The target is a bacterial four-helix bundle protein.

Target sequence: MPVYKNFEDLPVWKISKDLAVEIYQVTKGEKFRKDYALVDQIRRAAISVSSNIAEGFERGSKKEFIQFLYIAKGSLGEVRSQLQVCFELGYINKEKLNTLLSQAYDLSNQLGAFISSIKKRIKI

Starting nanobody, numbered sequentially rather than by an antibody scheme: QVQLQESGGGLVQPGGSLRLSCAASGDISKFEIMGWYRQSPGKQRELVATIVNGGGAGHVYSVKGRFTISRENAKNAWYLQMNSLKPEDTGVYYCHALSDGSGDSWGQGTQVTVSS

The two are predicted to dock like this:
Amino acid sequence: MPVYKNFEDLPVWKISKDLAVEIYQVTKGEKFRKDYALVDQIRRAAISVSSNIAEGFERGSKKEFIQFLYIAKGSLGEVRSQLQVCFELGYINKEKLNTLLSQAYDLSNQLGAFISSIKKRIKI
Amino acid sequence: QVQLQESGGGLVQPGGSLRLSCAASGDISKFEIMGWYRQSPGKQRELVATIVNGGGAGHVYSVKGRFTISRENAKNAWYLQMNSLKPEDTGVYYCHALSDGSGDSWGQGTQVTVSS
């Protein structure tokens, strides 16, 4: 059982919220101005990562938490895919892409380990 | 109860480097989460970097590429390598650990000052 009292105390939530804020800041850039559909999709996917972590935590059962953590991981995959598209369209440079992808890959690995830890406790 | 002690803080010029160390009284191979937080004057304590056991390191965007968290299980310690330091990195840095049996543990903090 996690000993955290609030989802805000979870590092995976903190990093996911940080990533979502950065996606909003990046997509305010001039090169994104006319691509409303891509901006909307990547922002929703980014928010969904942190939102699903928070919702899973609040549901109170470990099985539901795992389900929502997997949904969060899936939304993170959407963000990673959409960042590649942003780069190929010239909306972000390679340095920005690499920084955001590295953060997203690290978060994905941490979510996977967190899920595995919770699964281990349920089977015991 | 796990006890944590930070070291390596100090005064440094912008662009400089520091390496923070966190020494633990227990076996860190059993910790679920290890991390570094910082608190700037007048602000809340914020996450800087974390290791999730089995899942590796994670860093907040503002330090990604400049700071690196790492651990050394044999020494029961983890570290924060801070490169390309900026004035906004100034604050008290705390190490943090979560173990399944003991709950949260925090160090007492080490001051990092990046002076222009």

Every structure and outcome here reflects a computed view of the interface, not a laboratory measurement.

The first mutant carries E32D in the binder's CDR1, and predicted affinity rises. Aspartate keeps the salt bridge that glutamate makes with target R121 and adds a contact with target P2. The shorter side chain may hold the same charge in place with less flexibility. This mutant becomes the best design so far.

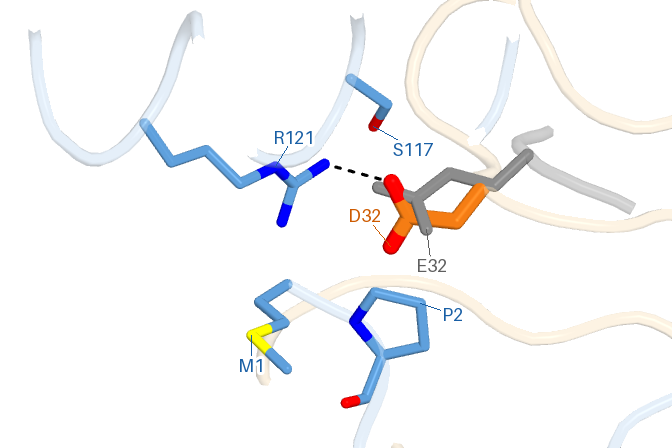
E32D is shown with the old side chain in gray, the new one in orange, and target M1, P2, S117 and R121 in blue. Dashes in these pictures mark polar contacts in a single prediction; a bond that most other predictions lack is treated as absent in the text.

Adding I33L in CDR1 with N53F and G58W in CDR2 makes predicted affinity fall sharply. Beforehand, binder I33 rests against target Y4 and P11, while binder N53 and G58 only graze the target. The mutant cannot be placed with confidence. The new aromatic rings may crowd the interface, but no single mutation can be blamed, and none is kept.

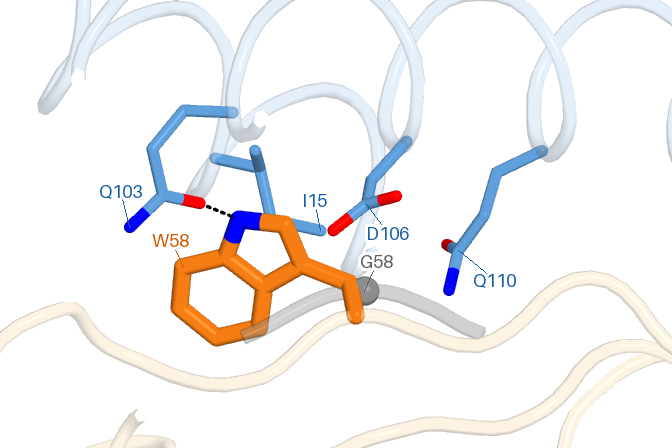
G58W is shown with target I15, Q103, D106 and Q110.

The mutant combining T50W and A57K in CDR2 with L98W in CDR3 is far inferior by the score and is dropped. Binder T50 normally lies against target P11 and has a backbone hydrogen bond with target Q110. Binder A57 is peripheral, and binder L98 meets target P2 and Y4. No reliable complex emerges, possibly because a tryptophan needs more room than these sites offer.

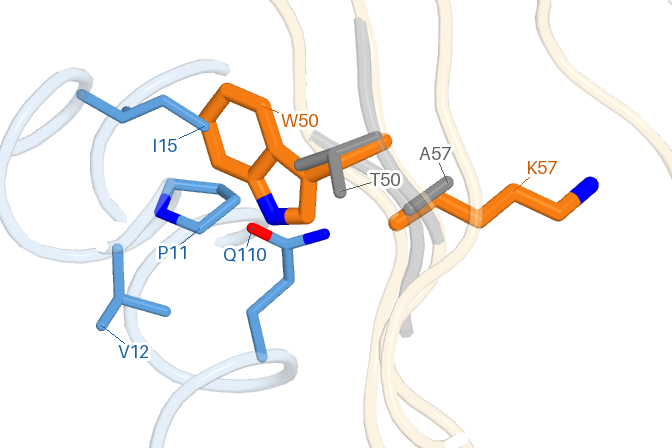
T50W and A57K are laid onto the earlier design's pose, with target P11, V12, I15 and Q110.

With G58A alone, predicted affinity falls steeply. The binder's glycine makes only glancing contact with target I15, D106 and Q110, yet adding a methyl group leaves the binding mode uncertain. The contacts do not explain so large an effect. The best design so far still carries only E32D.

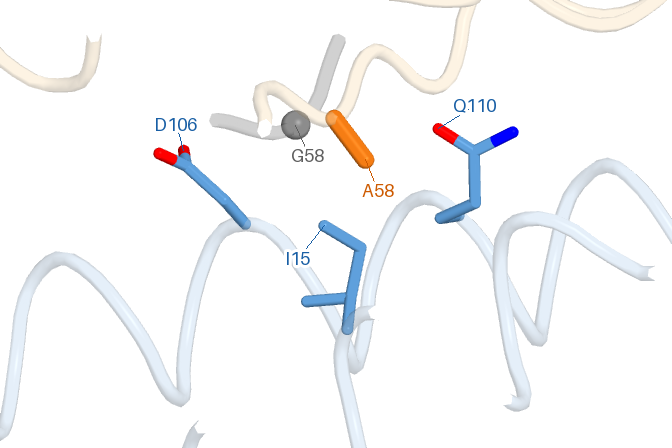
G58A appears beside target I15, D106 and Q110.

Together, D32S, L98N and D100A give a mutant that is inferior by the score. Binder D32 in CDR1 and D100 in CDR3 both form salt bridges with target R121, which serine and alanine cannot replace. Binder N98 contacts target M1 and P2, whereas leucine reaches P2 and Y4. The nanobody shifts, gaining a salt bridge from its K64 to target E22 but drawing its I33 away from target Y4 and P11. Leaving target R121 without these partners plausibly contributes, and the mutations are discarded.

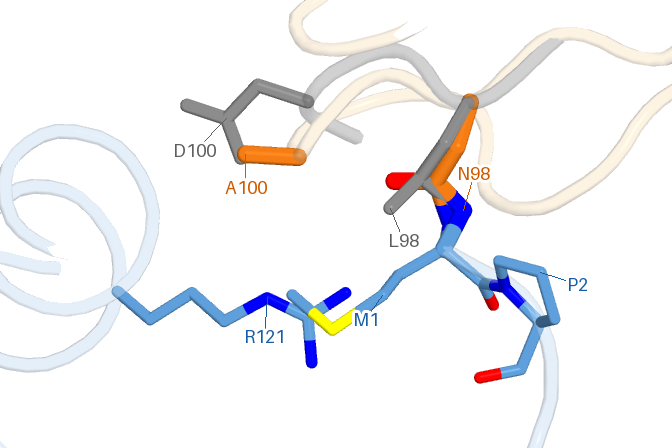
L98N and D100A are shown with target M1, P2 and R121, the old binder laid onto the new pose.

When G56E in CDR2 is paired with D100H, predicted affinity falls a long way. Binder G56 has a backbone hydrogen bond with target Q110, and binder D100 pairs with target R121. Histidine gives up the negative charge behind that pairing, while glutamate introduces one elsewhere. Without a dependable model of the complex, either could be responsible, and neither is retained.

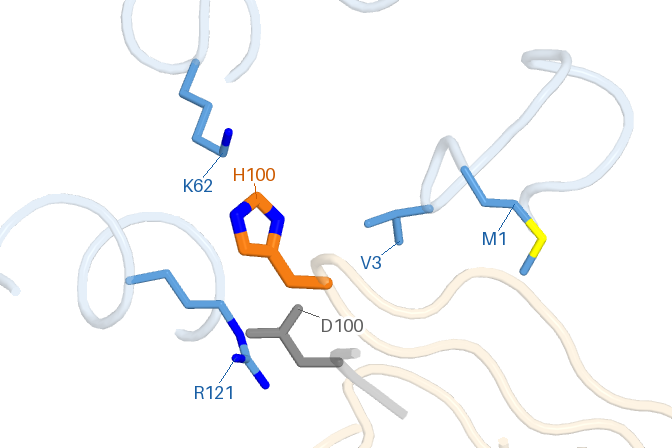
D100H is drawn with target M1, V3, K62 and R121.

The combination I33W, T50M and V52W is much inferior by the score. The original binder residues cover adjoining patches: I33 on target Y4 and P11, T50 on target P11 and Q110, and V52 on target Q110, A113 and F114. Enlarging them all may overfill this region, although the mutant's placement is too uncertain to show it. It is set aside.

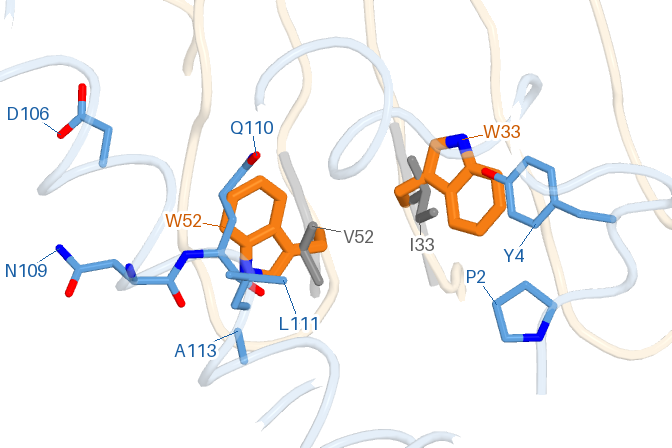
V52W and I33W are laid onto the earlier design's pose, with target P2, Y4, D106, N109, Q110, L111 and A113.

Pairing I33W with T50I also makes predicted affinity fall sharply, with no convincing arrangement of the two proteins. Binder V52 is untouched here, so changing the residues beside target P11 is enough to do harm. Isoleucine keeps threonine's branching but lacks its hydroxyl, and tryptophan adds considerable bulk. Their effects cannot be separated, and both are dropped.

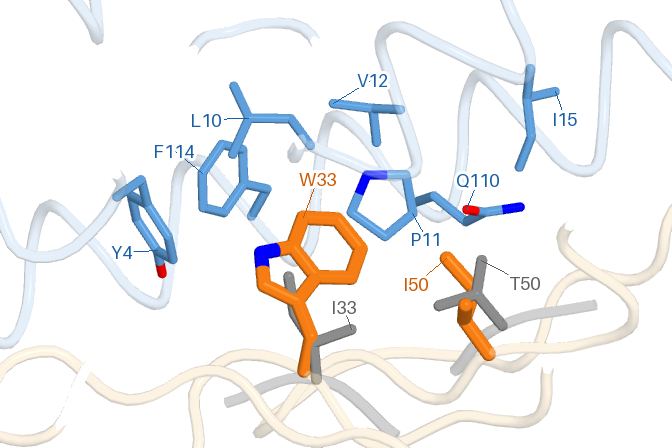
I33W and T50I are shown with target Y4, L10, P11, V12, I15, Q110 and F114.

With V52M and G56Q in CDR2 and D100W in CDR3, predicted affinity rises greatly. Binder W100 gives up the salt bridge to target R121 but still lies against that residue, reaches target M1, Y4 and F114, and hydrogen-bonds to target S117. An indole suits such a site, offering a broad nonpolar face and a hydrogen bond donor.

Binder M52 touches the same target residues as valine: Q110, A113 and F114. Binder Q56 keeps the backbone hydrogen bond to target Q110 and now lies along target N109, Q110 and A113. Elsewhere, binder T50 gains a hydrogen bond to target Q110, and binder L98 reaches target V3. The tryptophan changes the contacts most visibly, but the gain belongs to the set, and all three mutations join E32D in the best design so far.

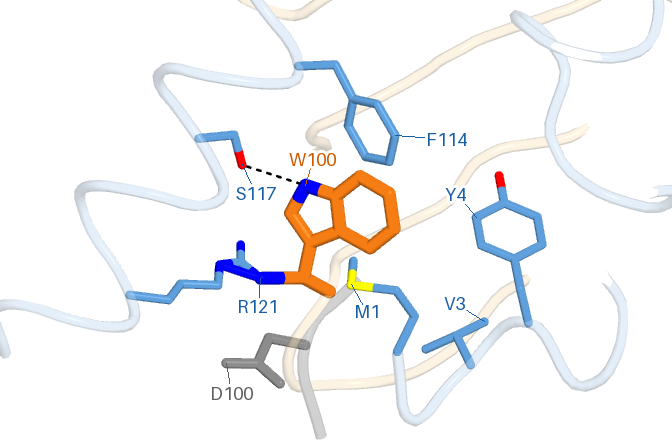
D100W is shown among target M1, V3, Y4, F114, S117 and R121.

The mutant adding G58I and L98A is superior by the score. Where glycine hardly reaches the target, binder I58 fits against target P11, V12, I15, D106 and Q110, probably burying the nonpolar part of that patch. Binder A98 keeps leucine's contact with target V3 but loses Y4. Target I15 now meets binder V60 instead of L47, and binder Y61 loses its backbone hydrogen bond to target D18. Neither mutation is tested alone, and both are carried forward.

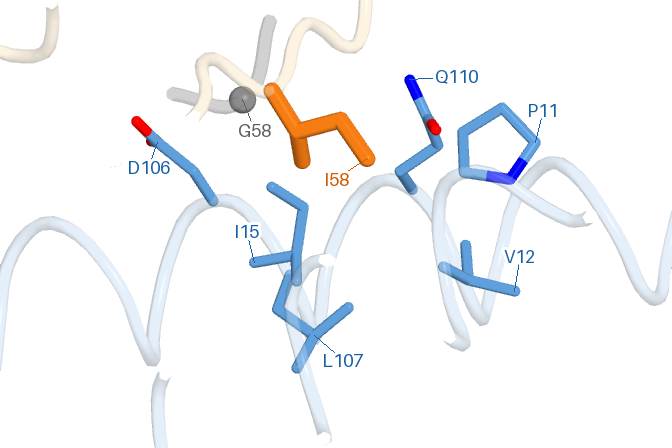
G58I is shown with target P11, V12, I15, D106, L107 and Q110.

Changing the same positions by I58S and A98F makes predicted affinity fall. Binder S58 hydrogen-bonds to target D106 and Q110 but leaves target P11, V12 and I15. Binder F98 meets target L10, F57 and F114 in place of V3, and the nanobody moves, losing the backbone hydrogen bonds between its T50 and Q56 and target Q110. The new contacts apparently fail to repay these losses, so binder I58 and A98 stay.

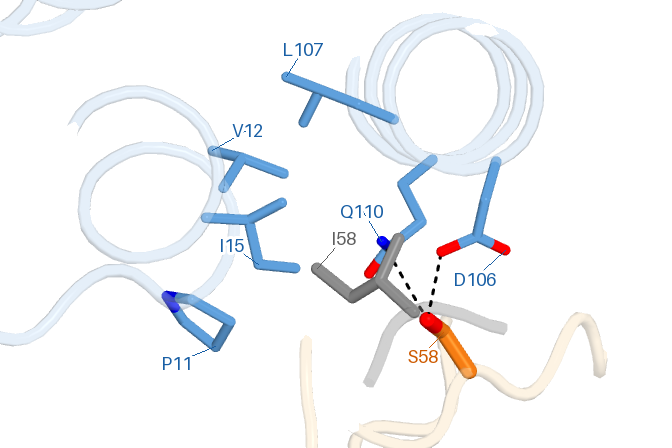
I58S is shown with target P11, V12, I15, D106, L107 and Q110.

Q56I with I58V proves far inferior by the score. Binder I56 preserves the backbone hydrogen bond to target Q110 but loses target A113, and the shorter binder V58 no longer reaches target P11 or V12. Contacts appear elsewhere, including a hydrogen bond from binder Y61 to target K96. Thinner packing by CDR2 may contribute, though it does not readily explain the size of the loss. Neither mutation is kept.

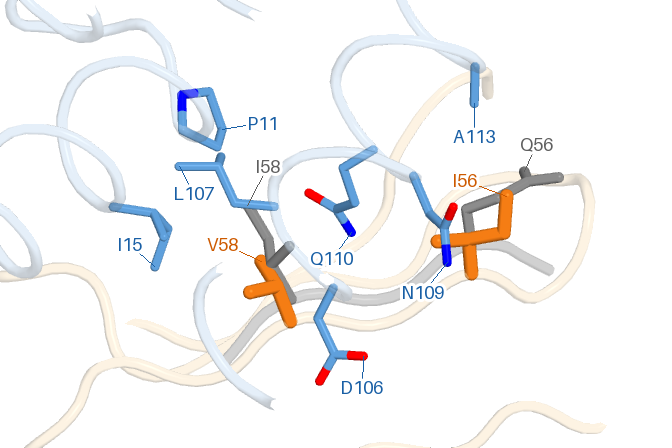
I58V and Q56I appear with target P11, I15, D106, L107, N109, Q110 and A113.

After the CDR3 mutations A98Y, S99L and W100A, predicted affinity falls heavily. In the best design so far, binder A98 touches target V3, binder S99 hydrogen-bonds to target R121, and binder W100 spans target M1, V3, Y4, F114, S117 and R121. Alanine cannot cover that surface, a likely but unisolated reason why no trustworthy complex is found. The mutant is discarded.

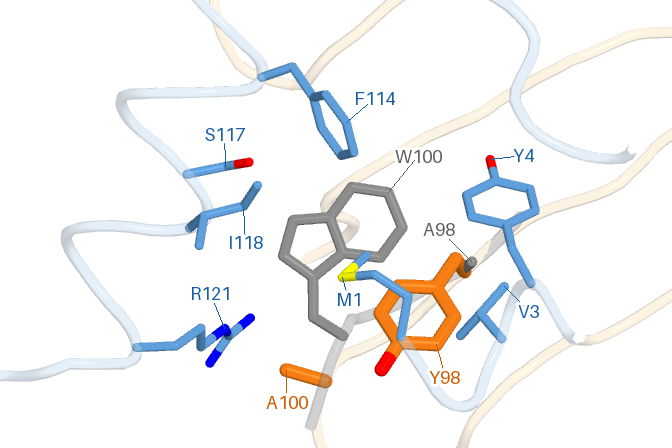
W100A and A98Y are laid onto the earlier design's pose, with target M1, V3, Y4, F114, S117, I118 and R121.

A mutant bearing H59N in CDR2 with W100V and D104W in CDR3 is greatly inferior by the score. Before mutation, binder H59 has a backbone hydrogen bond with target Q103, and binder D104 contacts target V3. Valine is nonpolar but probably too small to stand in for the indole, and a tryptophan at binder position 104 does not rescue the combination. Its binding mode is unresolved, and it is not retained.

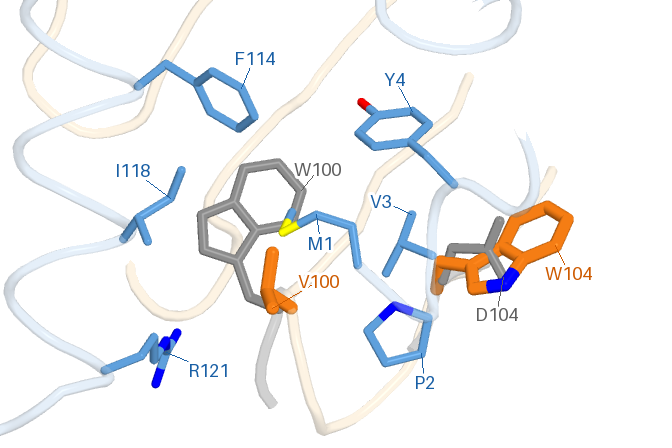
W100V and D104W are laid onto the earlier design's pose, with target M1, P2, V3, Y4, F114, I118 and R121.

With I33W and W100L, predicted affinity falls. Binder I33 by now only brushes the target, whereas W33 contacts target Y4, L10, P11, V12 and F114 and hydrogen-bonds to Q110. Binder L100 meets target F65, F114 and I118 and has a backbone hydrogen bond with R121, but lacks tryptophan's contacts with the target's N-terminus and S117. Binder I58 also loses target P11 and V12, suggesting that the new ring competes for that patch. The best design so far is unchanged.

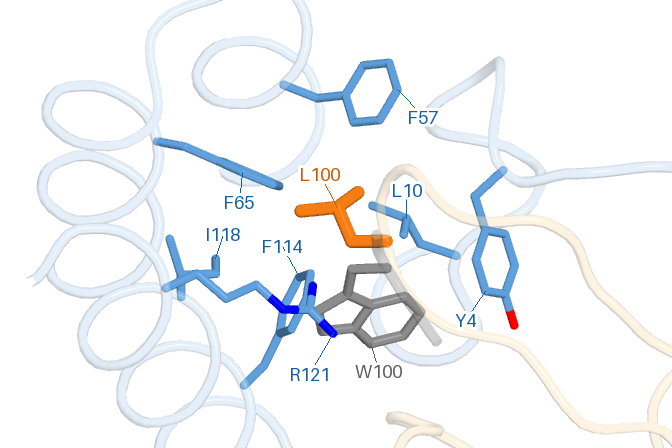
W100L is shown with target Y4, L10, F57, F65, F114, I118 and R121, the old binder laid onto the new pose.

The single mutation M52I leaves the design far inferior by the score. Binder M52 lies across target Q110, A113 and F114, while the isoleucine mutant cannot be positioned reliably. Methionine's flexibility may matter alongside the mutations now present, but branching alone is no explanation, since valine is accommodated here in earlier designs. Methionine stays.

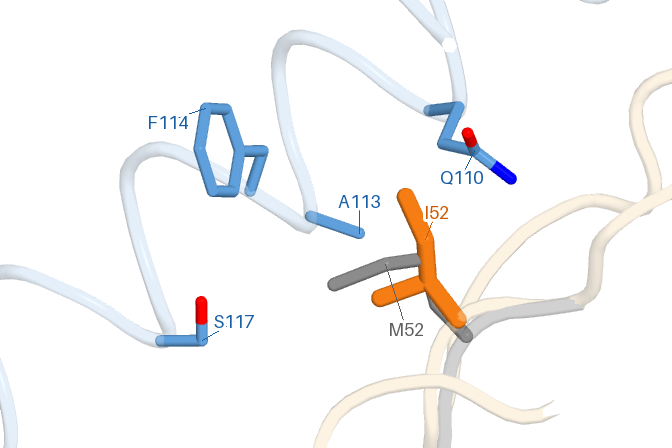
M52I is laid onto the earlier design's pose, with target Q110, A113, F114 and S117.

With I51R in CDR2, predicted affinity falls sharply. Binder I51 has only marginal contact with target Q110, so the contacts do not explain why the mutant lacks a well-defined complex. This position usually faces into a nanobody's core, where a charge could disturb support for the loop. The mutation is dropped.

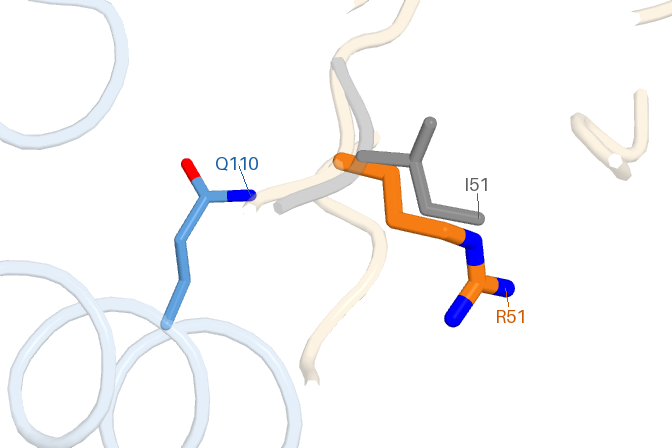
I51R is laid onto the earlier design's pose, with target Q110.

The best design overall carries E32D, V52M, G56Q, G58I, L98A and D100W. Its interface is confidently modelled, and its predicted affinity is far above that of the starting nanobody.

Final sequence: QVQLQESGGGLVQPGGSLRLSCAASGDISKFDIMGWYRQSPGKQRELVATIMNGGQAIHVYSVKGRFTISRENAKNAWYLQMNSLKPEDTGVYYCHAASWGSGDSWGQGTQVTVSS

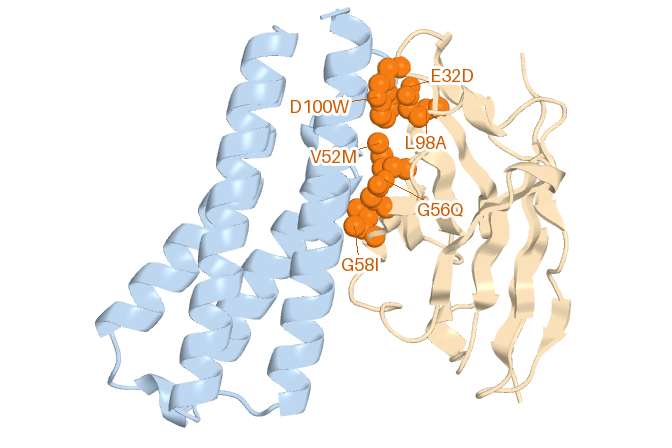
The whole final complex is shown with the target in pale blue, the binder in pale orange, and side chains that differ from the start as orange spheres.

Against this target, the predictions favor a binder that covers two largely nonpolar patches while keeping the polar contacts around them. Tryptophan at binder position 100 bridges target M1, V3 and Y4 and the helix bearing F114, S117 and R121. Isoleucine at binder position 58 covers target P11, V12 and I15. Between the patches, the favored residues are a flexible methionine at binder position 52 and glutamine at 56, with binder T50 and Q56 hydrogen-bonding to target Q110. A short acidic side chain at binder position 32 pairs with target R121, and alanine suffices at binder position 98. The framework contributes too, with binder L47, V60 and Y61 resting on the helices and binder K64 pairing with target D106.

The predictions disfavor alanine at binder position 58, isoleucine at 52 and arginine at 51, each tested alone. They also disfavor combinations that shrink binder W100 or I58, replace binder T50 with a larger nonpolar residue, or put a large aromatic ring at binder position 33 or 98, although the share of each mutation in those losses remains uncertain.